# A minibinder on a PqqD family protein: contacts along the strand and the helical face

## The site and the starting design

The landmark of this site is a tyrosine in one of the target's strands. The binder approaches it from several directions at once, with side chains from two helices and with the backbone of a short strand of its own. The target is a PqqD family protein from Sphingobacteriaceae, and the binder is a minibinder of 89 residues. Structures and outcomes alike are computed: each verdict is a prediction model's reading of the interface, not a laboratory measurement.

Target sequence: MLNITSKIIRNSDKFLSSSLGNEIVMMNTTNGTYIGLNEVSSNIWNYLENERTVGEIIDLLLNDYDVSRENCEPQTVECLEKMEKQGIIVVL

Starting binder sequence: QKKITFKERLIAFLKLLAQLLSKLPPNSPKIAKNGKKIIKRLEKLIEELEEEEEEFEEEEEDEEEFEKLLKKIKGFNFIKFKQKFKKKQ

Structure prediction before any mutation:
Amino acid sequence: MLNITSKIIRNSDKFLSSSLGNEIVMMNTTNGTYIGLNEVSSNIWNYLENERTVGEIIDLLLNDYDVSRENCEPQTVECLEKMEKQGIIVVL
Amino acid sequence: QKKITFKERLIAFLKLLAQLLSKLPPNSPKIAKNGKKIIKRLEKLIEELEEEEEEFEEEEEDEEEFEKLLKKIKGFNFIKFKQKFKKKQ
Repeated sequence: MLNITSKIIRNSDKFLSSSLGNEIVMMNTTNGTYIGLNEVSSNIWNYLENERTVGEIIDLLLNDYDVSRENCEPQTVECLEKMEKQGIIVVL
Repeated sequence: QKKITFKERLIAFLKLLAQLLSKLPPNSPKIAKNGKKIIKRLEKLIEELEEEEEEFEEEEEDEEEFEKLLKKIKGFNFIKFKQKFKKKQ
């Protein structure tokens, strides 16, 4: 289970990605599954160009979006858990 | 405030998938086959939306409904926030 101090990195060795506008499609080069990211999920992926804690990701979203922390935090955790399940990120 | 239709978003995903397929290493025939199946399914969804004769416009803001369309496509997973947040300037 992720918490605000969990450190997140991209699993870049396993995926190719392409972006158009605010959306991203990714492909797992090992098992051939494909992943689409909507605007907010794509922004999280972009923040992860560098290692980030979950708390830092939330802070970046609060800076970029008009949303309360109370609404942002649980959806960020859920999104990151889905990303981890698909293997596009690694929790350190 | 321009809204993007589900059809336009599916077309964007098609373009992105085509770009990814062109980047595959030569020894990835199973992955290429899976990608081509997903493209064919996206094309079918686009055709189905065209045959329904312009559903009214609020489609582009309903990420849950868009996700339901994409769940029909095996091997393509969609990651979204449930709530659409308004971007600051």

The tyrosine is target Tyr34. In the starting model, binder Leu17 (helix 1) and Ile38 (helix 2) pack against it, as does Phe76 from the binder's strand, which runs alongside the target strand and pairs with it backbone to backbone. Helix 1 also covers the target stretch from Leu16 to Leu20 and the neighboring Val25, and its Arg9 forms a salt bridge with target Glu23. Beyond the binder's strand, a long loop crosses the target's helices, where binder Phe85 sits among target Tyr65, Val67, Cys72 and Gln75. Each trial below changes one or two binder residues and is compared with the parent sequence, the best design at that point.

## Helix 1 and the start of the loop

Trial 1 makes two changes in helix 1, Leu20Tyr and Lys23Tyr. In the event of this pair, affinity for the target will probably decrease, and the parent sequence stays as it is. Binder Leu20 originally packs on target Leu16, Ser17, Ser18, Val25 and Met26, while Lys23 hydrogen-bonds to the backbone of target Ser17. In the new model Tyr20 keeps only target Leu16, and Tyr23 has no lasting contact. The binder also shifts, and Arg9 trades its salt bridge with target Glu23 for packing on target Leu20. A likely reason is that the bulkier, more polar tyrosine fits poorly where leucine sat, though the trial does not separate the two changes.

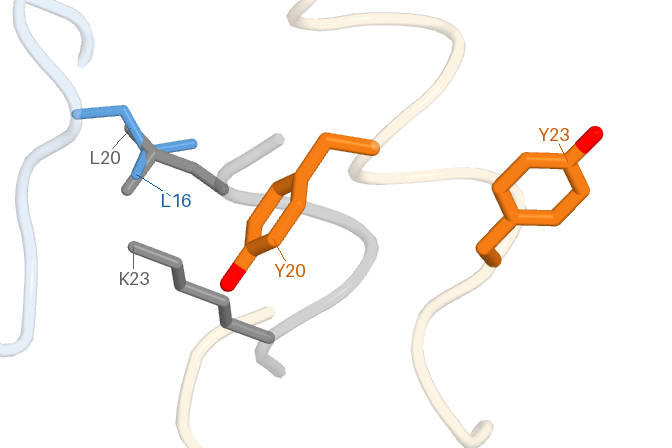
Close-up of Leu20Tyr and Lys23Tyr near target Leu16, with the old side chains in gray, the new ones in orange and the target's residues in blue. These views use one predicted model apiece and draw its polar contacts as dashes; some don't hold up in repeat predictions, and the text doesn't count them.

Trial 2 combines Lys23Met in helix 1 with Phe81Ile in the loop after the strand. With these changes, this binder is predicted to grip the target better, and the pair is carried forward. Met23 gives up the hydrogen bond to the target Ser17 backbone and packs on target Leu16 instead. Phe81 begins over the target's helices, against Val40, Ile44, Leu61, Gln75, Thr76 and Cys79. Ile81 sits elsewhere: the binder's strand slides along the target, and Ile81 takes the place Ile79 held, packing on target Ile35, Leu37, Lys82 and Met83 and pairing with the backbone of Gly36 and Asn38. The gain may reflect a compact aliphatic side chain suiting that greasy spot, but the share owed to each change is unknown.

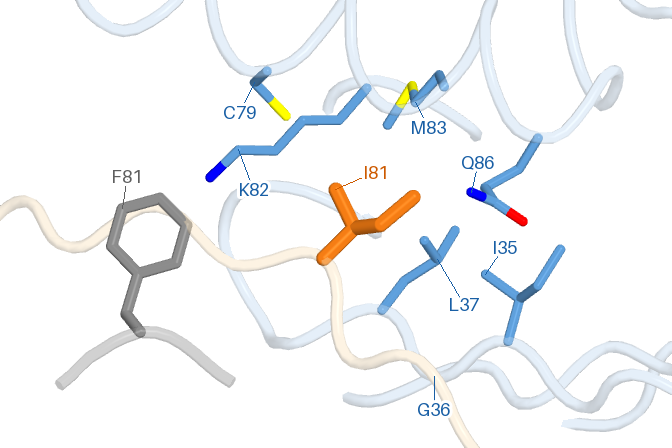
Close-up of Phe81Ile, with target Ile35, Gly36, Leu37, Cys79, Lys82, Met83 and Gln86 drawn.

## The binder's strand

Trial 3 makes a single change in the strand, Ile79Leu. Annotation for Ile79Leu: predicted affinity-enhancing, and the new sequence becomes the parent. After the slide of the previous trial, Ile79 packs on target Thr33 and Gln86 and pairs with the backbone of Tyr34 and Gly36. Leu79 moves back along the strand to pair with target Gly36 and Asn38, and its side chain reaches Ile35, Leu37, Lys82, Met83 and Gln86. Helix 1 settles too, with binder Phe13 regaining target Glu23 and Leu17 regaining Val25. Since this change stands alone, the gain belongs to it; leucine's reach into a largely hydrophobic patch is the probable cause.

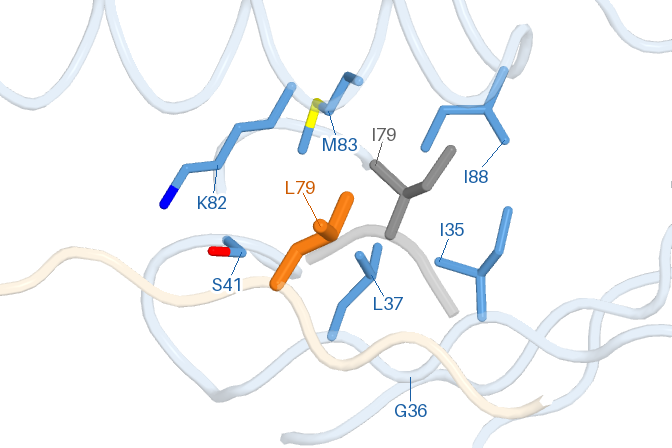
Close-up of Ile79Leu, with target Ile35, Gly36, Leu37, Ser41, Lys82, Met83 and Ile88 drawn.

## The aromatic residue in the loop

Trial 4 pairs Arg9Ser in helix 1 with Phe85Tyr in the loop. As a result of these changes, predicted affinity decreases sharply, and the parent sequence is kept. In the parent, Arg9 holds its salt bridge with target Glu23, and Phe85 packs on target Val40, Tyr65, Val67, Cys72 and Gln75. The model finds no dependable placement for the changed binder, so there are no new contacts to read. Serine cannot supply the positive charge that pairs with Glu23, but this trial alone cannot say which change does the damage.

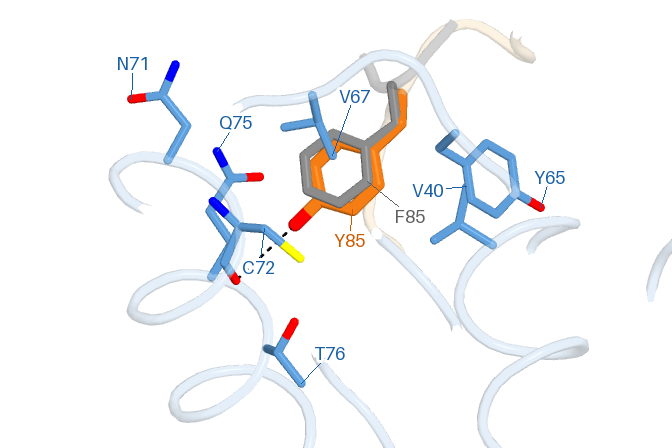
Close-up of Phe85Tyr, with target Val40, Tyr65, Val67, Asn71, Cys72, Gln75 and Thr76 drawn.

Trial 5 tests Phe85Tyr by itself. Phe85Tyr is worth a look, because it is predicted to impair binding to the target badly; the parent sequence stands. The contacts would not suggest this. Tyr85 touches the same target residues as Phe85 and even adds a hydrogen bond to Gln75, while the only listed loss is the packing of binder Leu17 on Val25. One plausible reading is that the added hydroxyl is unwelcome in a mostly apolar pocket. The result also shows that Phe85Tyr is harmful enough without Arg9Ser, whose own effect remains open.

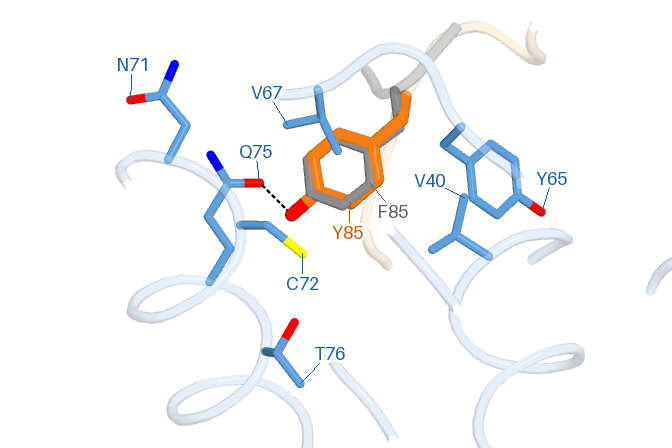
Close-up of Phe85Tyr as a single change, with target Val40, Tyr65, Val67, Asn71, Cys72, Gln75 and Thr76 drawn.

## Helix 2, the strand and the far loop

Trial 6 joins Asn34Asp in helix 2 with Phe78Leu in the strand. Here's what the pair does to this binder: by prediction, it lowers affinity by a wide margin, so neither change is kept. Asn34 starts with a hydrogen bond to the backbone of target Asn31 and packing on Gly32; Asp34 holds neither. Phe78 starts against target Gly36 and Asn38, whereas Leu78 turns up against Tyr34. Helix 1 loosens as well, losing contacts with target Glu23, Ser18 and Ser19. Aspartate's negative charge and leucine's smaller, non-aromatic side chain could each contribute, and the trial does not divide the blame.

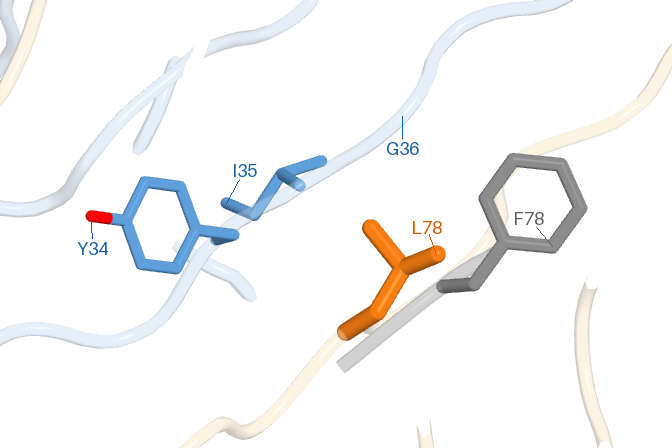
Close-up of Phe78Leu, with target Tyr34, Ile35 and Gly36 drawn.

Trial 7 changes Phe76His in the strand and Lys87Leu in the far loop. In the event of both, affinity for the target will probably decrease greatly, and the parent sequence remains. Phe76 packs on target Tyr34 and Gly36; Lys87 packs on Tyr65 and forms a salt bridge with Glu39. No trustworthy arrangement emerges for the changed binder. Leucine has no charge to offer Glu39, and histidine is more polar than phenylalanine, so either change could hurt.

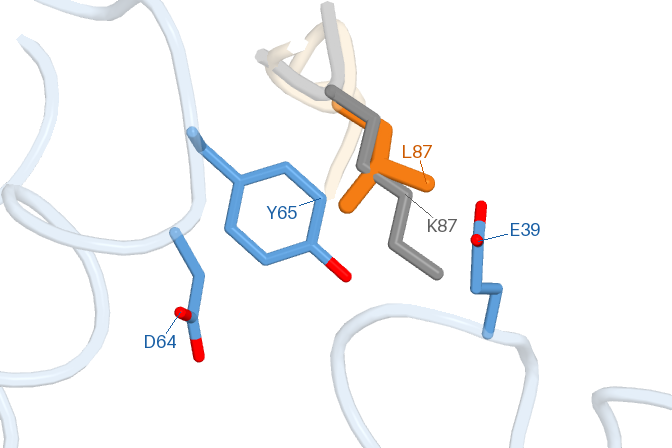
Close-up of Lys87Leu, with target Glu39, Asp64 and Tyr65 drawn.

Trial 8 makes one change in the strand, Asn77Lys. With Asn77Lys, this binder is predicted to grip the target about the same, and the parent sequence is retained. Asn77 pairs through its backbone with target Tyr34 and Gly36, and its side chain both packs on and hydrogen-bonds to Gln86. Lys77 keeps the backbone pairing and the packing but loses the side-chain hydrogen bond. The inference is that this bond adds little, while the features that survive are enough to hold the position.

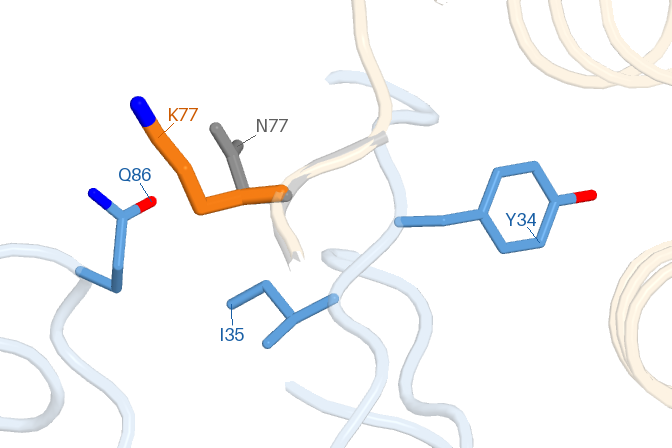
Close-up of Asn77Lys, with target Tyr34, Ile35 and Gln86 drawn.

## Around Tyr34 and Glu23

Trial 9 combines Leu17Gln in helix 1 with Leu79Val in the strand. Annotation for the pair: predicted to be strongly affinity-reducing, with the parent sequence unchanged. Leu17 packs on target Val25 and Tyr34 and also bonds to Tyr34 through its backbone; Gln17 retains only a hydrogen bond to Tyr34. Val79 slips back to pairing with target Tyr34 and Gly36 and packs on Gln86 alone, leaving Ile35, Leu37, Lys82 and Met83. Valine's shorter side chain may fill that patch less well than leucine, but the polar glutamine could matter too.

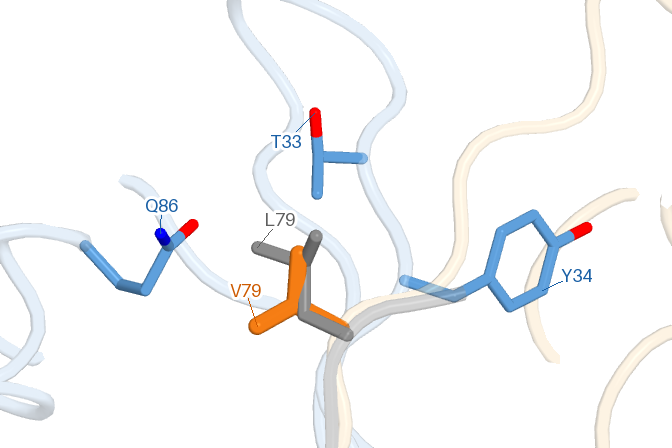
Close-up of Leu79Val, with target Thr33, Tyr34 and Gln86 drawn.

Trial 10 changes Arg9Ala in helix 1 and Asn34Arg in helix 2. As a result of the two, predicted affinity decreases heavily, and the parent sequence holds its place. The contacts at stake are the salt bridge between Arg9 and target Glu23, and Asn34's hydrogen bond to the backbone of target Asn31 with its packing on Gly32. The model cannot settle on a pose. Alanine removes the charge that answers Glu23, while arginine is much larger than asparagine; their effects are not separated.

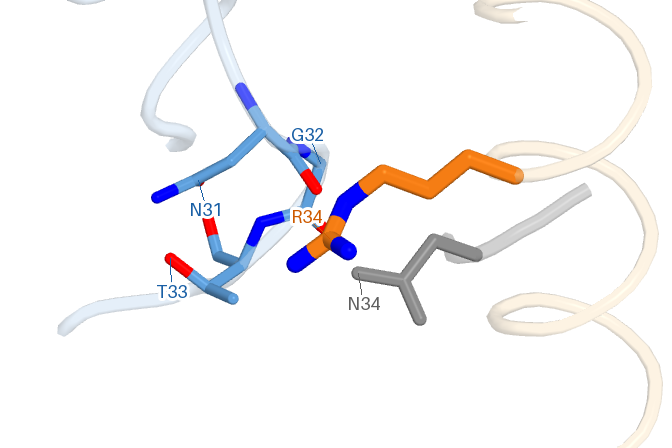
Close-up of Asn34Arg, with target Asn31, Gly32 and Thr33 drawn.

Trial 11 pairs Arg9Glu in helix 1 with Asn77Ser in the strand. This pair is worth a look, because it is predicted to impair binding to the target severely, and the parent sequence stays. Arg9 again starts in its salt bridge with target Glu23, and Asn77 in its backbone pairing and its contacts with Gln86. The changed binder has no pose that can be relied on. Glutamate would put a negative charge near another one, which is a reasonable suspect, but serine at position 77 is not tested alone.

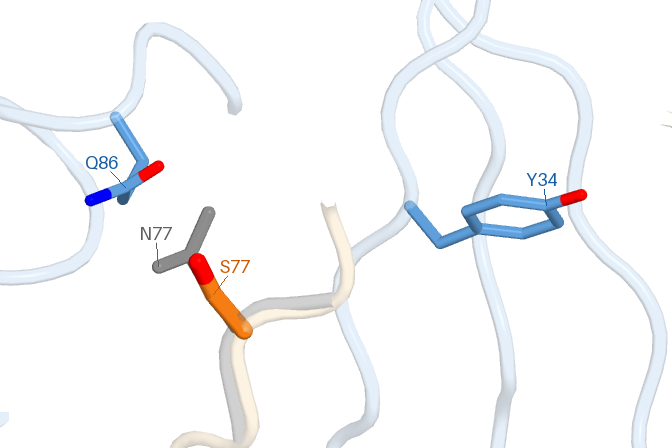
Close-up of Asn77Ser, with target Tyr34 and Gln86 drawn.

## Helix 1, the strand and the loop together

Trial 12 changes Leu16Tyr in helix 1 and Phe85Ser in the loop. Here's what they do to this binder: by prediction, they lower affinity drastically, and the parent sequence is kept. Binder Leu16 packs on target Ser18, Ser19, Leu20 and Val25, and Phe85 fills its pocket around target Val67 and Cys72. The new placement is too uncertain to interpret. Serine is small and polar and cannot replace an aromatic ring, which fits the earlier sensitivity of position 85, although Leu16Tyr may add to the loss.

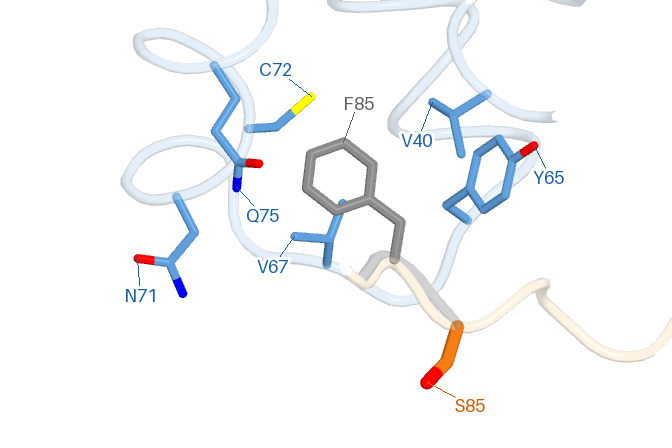
Close-up of Phe85Ser, with target Val40, Tyr65, Val67, Asn71, Cys72 and Gln75 drawn.

Trial 13 makes two changes in the strand, Phe76Tyr and Phe78Ser. In the event of both, affinity for the target will probably decrease by a large amount, leaving the parent sequence in place. Phe76 packs on target Tyr34 and Gly36, and Phe78 on Gly36 and Asn38. With both replaced, the predicted binding arrangement is lost. Serine gives up nearly all of phenylalanine's packing surface, so it may weigh more than the added hydroxyl at position 76, but that remains a guess.

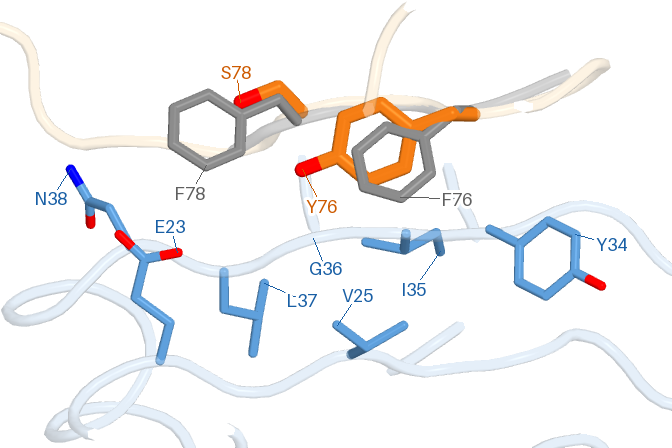
Close-up of Phe76Tyr and Phe78Ser, with target Glu23, Val25, Tyr34, Ile35, Gly36, Leu37 and Asn38 drawn.

Trial 14 changes Ala12Leu in helix 1 and Ile39Glu in helix 2. With this pair, the binder is predicted to grip the target far worse, and the parent sequence is unchanged. Both positions lie at the margin: Ala12 only grazes target Leu20, and Ile39 only grazes Tyr34. Neither replacement makes a lasting contact, yet the whole binder shifts, and helix 1 loses packing on target Glu23, Ser19 and Leu20. Perhaps a charged side chain near Tyr34 is poorly tolerated, but the contacts do not settle the cause.

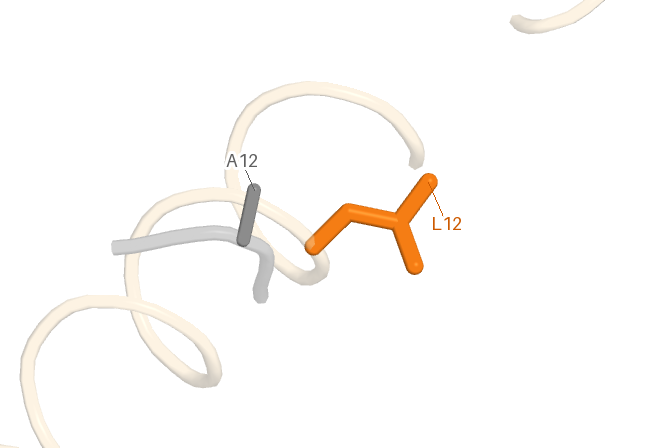
Close-up of Ala12Leu, with no target residue close enough to be drawn.

## Helix 1 over Ser18 and Tyr34

Trial 15 makes two changes in helix 1, Leu17Ala and Gln19Glu. Annotation for the pair: predicted affinity-enhancing, and both changes are carried into the new parent sequence. Ala17 loses Leu17's packing on target Val25 but keeps its packing on Tyr34 and its backbone hydrogen bond there. Glu19 keeps the hydrogen bond to target Ser18 that Gln19 makes. Elsewhere, binder Lys82 loses a salt bridge with target Glu78. Nothing in these contacts accounts for the improvement, and the two changes are not tested apart.

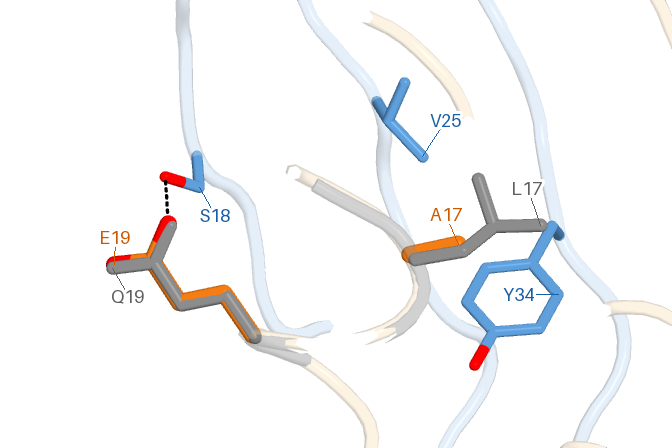
Close-up of Leu17Ala and Gln19Glu, with target Ser18, Val25 and Tyr34 drawn.

## The loop over the target's helices, and helix 1

Trial 16 changes Lys80Phe and Gln83Ile, both in the loop. As a result of these, predicted affinity decreases steeply, and the parent sequence stays. Lys80 packs on target Asn38 and bonds through its backbone to Ser41; Phe80 loses that bond and spreads over Gly36, Leu37 and Asn38. Gln83 holds target Gln75 through both backbone and side chain, whereas Ile83 packs on Val40, Gln75 and Cys79 and bonds through its backbone to Asn38. The binder shifts, and helix 1 again loses contacts. Isoleucine cannot make the side-chain hydrogen bond to Gln75, a possible factor alongside the change at position 80.

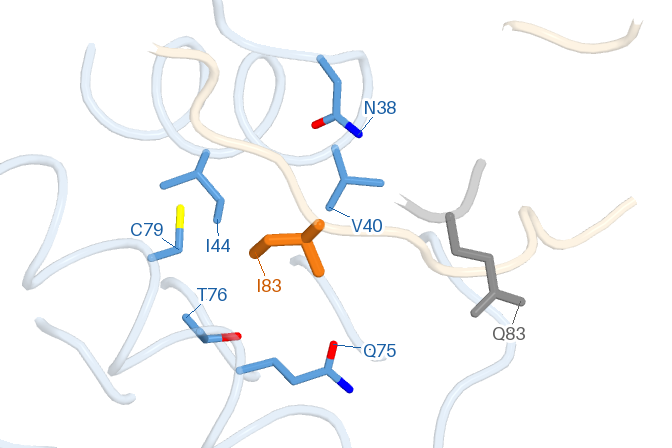
Close-up of Gln83Ile, with target Asn38, Val40, Ile44, Gln75, Thr76 and Cys79 drawn.

Trial 17 changes Leu20Phe in helix 1 and Lys82Leu in the loop. The pair is worth a look, because it is predicted to impair binding to the target profoundly, so the parent sequence remains. Binder Leu20 packs on target Leu16, Ser17, Ser18, Val25, Met26, Met27 and Tyr34, and Lys82 bonds through its backbone to Gln75. No firm pose survives. Phenylalanine is bulkier than leucine and may not fit the same space, though Lys82Leu cannot be cleared.

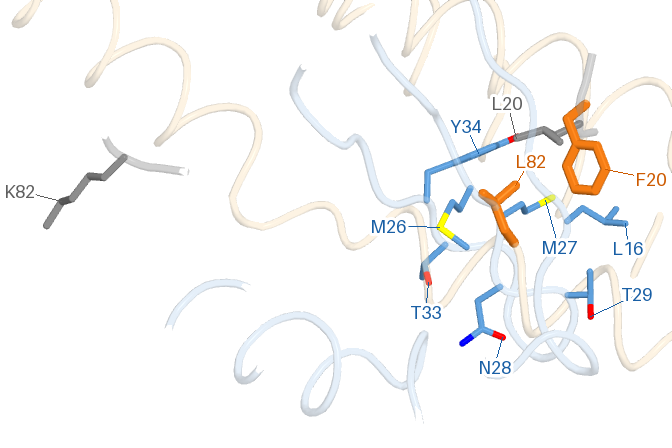
Close-up of Leu20Phe and Lys82Leu, with target Leu16, Met26, Met27, Asn28, Thr29, Thr33 and Tyr34 drawn.

## The resulting design

The best design overall is the parent sequence left by trial 15. It carries Leu17Ala, Gln19Glu, Lys23Met, Ile79Leu and Phe81Ile, and its predicted affinity is far better than that of the starting design.

Final binder sequence: QKKITFKERLIAFLKLAAELLSMLPPNSPKIAKNGKKIIKRLEKLIEELEEEEEEFEEEEEDEEEFEKLLKKIKGFNFLKIKQKFKKKQ

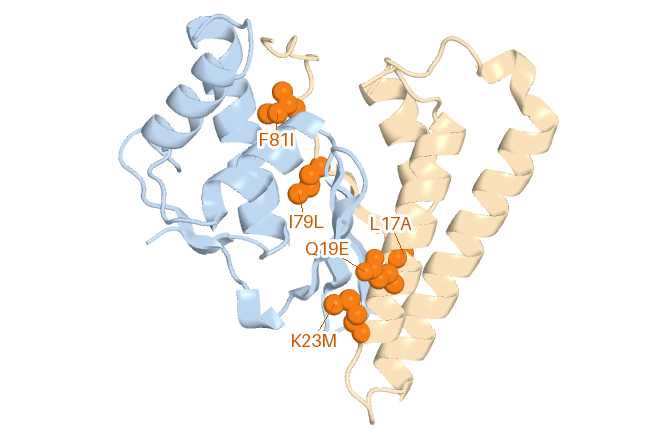
The whole final complex, with the target in pale blue, the binder in pale orange and the side chains that differ from the start shown as orange spheres.

## What this target wants from a binder

The predictions favor a binder that pairs its strand with the target strand from Tyr34 to Asn38 while helix 1 covers target Leu16 to Leu20 and Val25. In the binder's strand, position 79 is the clearest lesson: leucine improves on isoleucine when changed alone, and valine appears only in a losing pair. Phenylalanine is the side chain to keep at 76 and 78, since every replacement there belongs to a much weaker pair. Position 77 is more forgiving, accepting lysine for asparagine, though serine is unproven.

In the loop, phenylalanine at 85 is the firmest requirement, because tyrosine alone is predicted to be very costly. Isoleucine at 81 is favored together with methionine at 23, and glutamine at 83 looks worth keeping for its bonds to target Gln75.

On the helices, leucine suits positions 16 and 20, where larger aromatics appear only in losing pairs. Arginine at 9 matches the charge of target Glu23; serine, alanine and glutamate all fall in losing pairs, but none is tested alone. Asparagine at 34 carries the same caution. Alanine at 17 and glutamate at 19 are favored as a pair, while glutamine at 17 is part of a poor one.

What to avoid, then, is added polarity in the pocket around binder Phe85, a shortened side chain at 79, and, more tentatively, negative charge facing target Glu23 or bulk where binder Leu20 sits.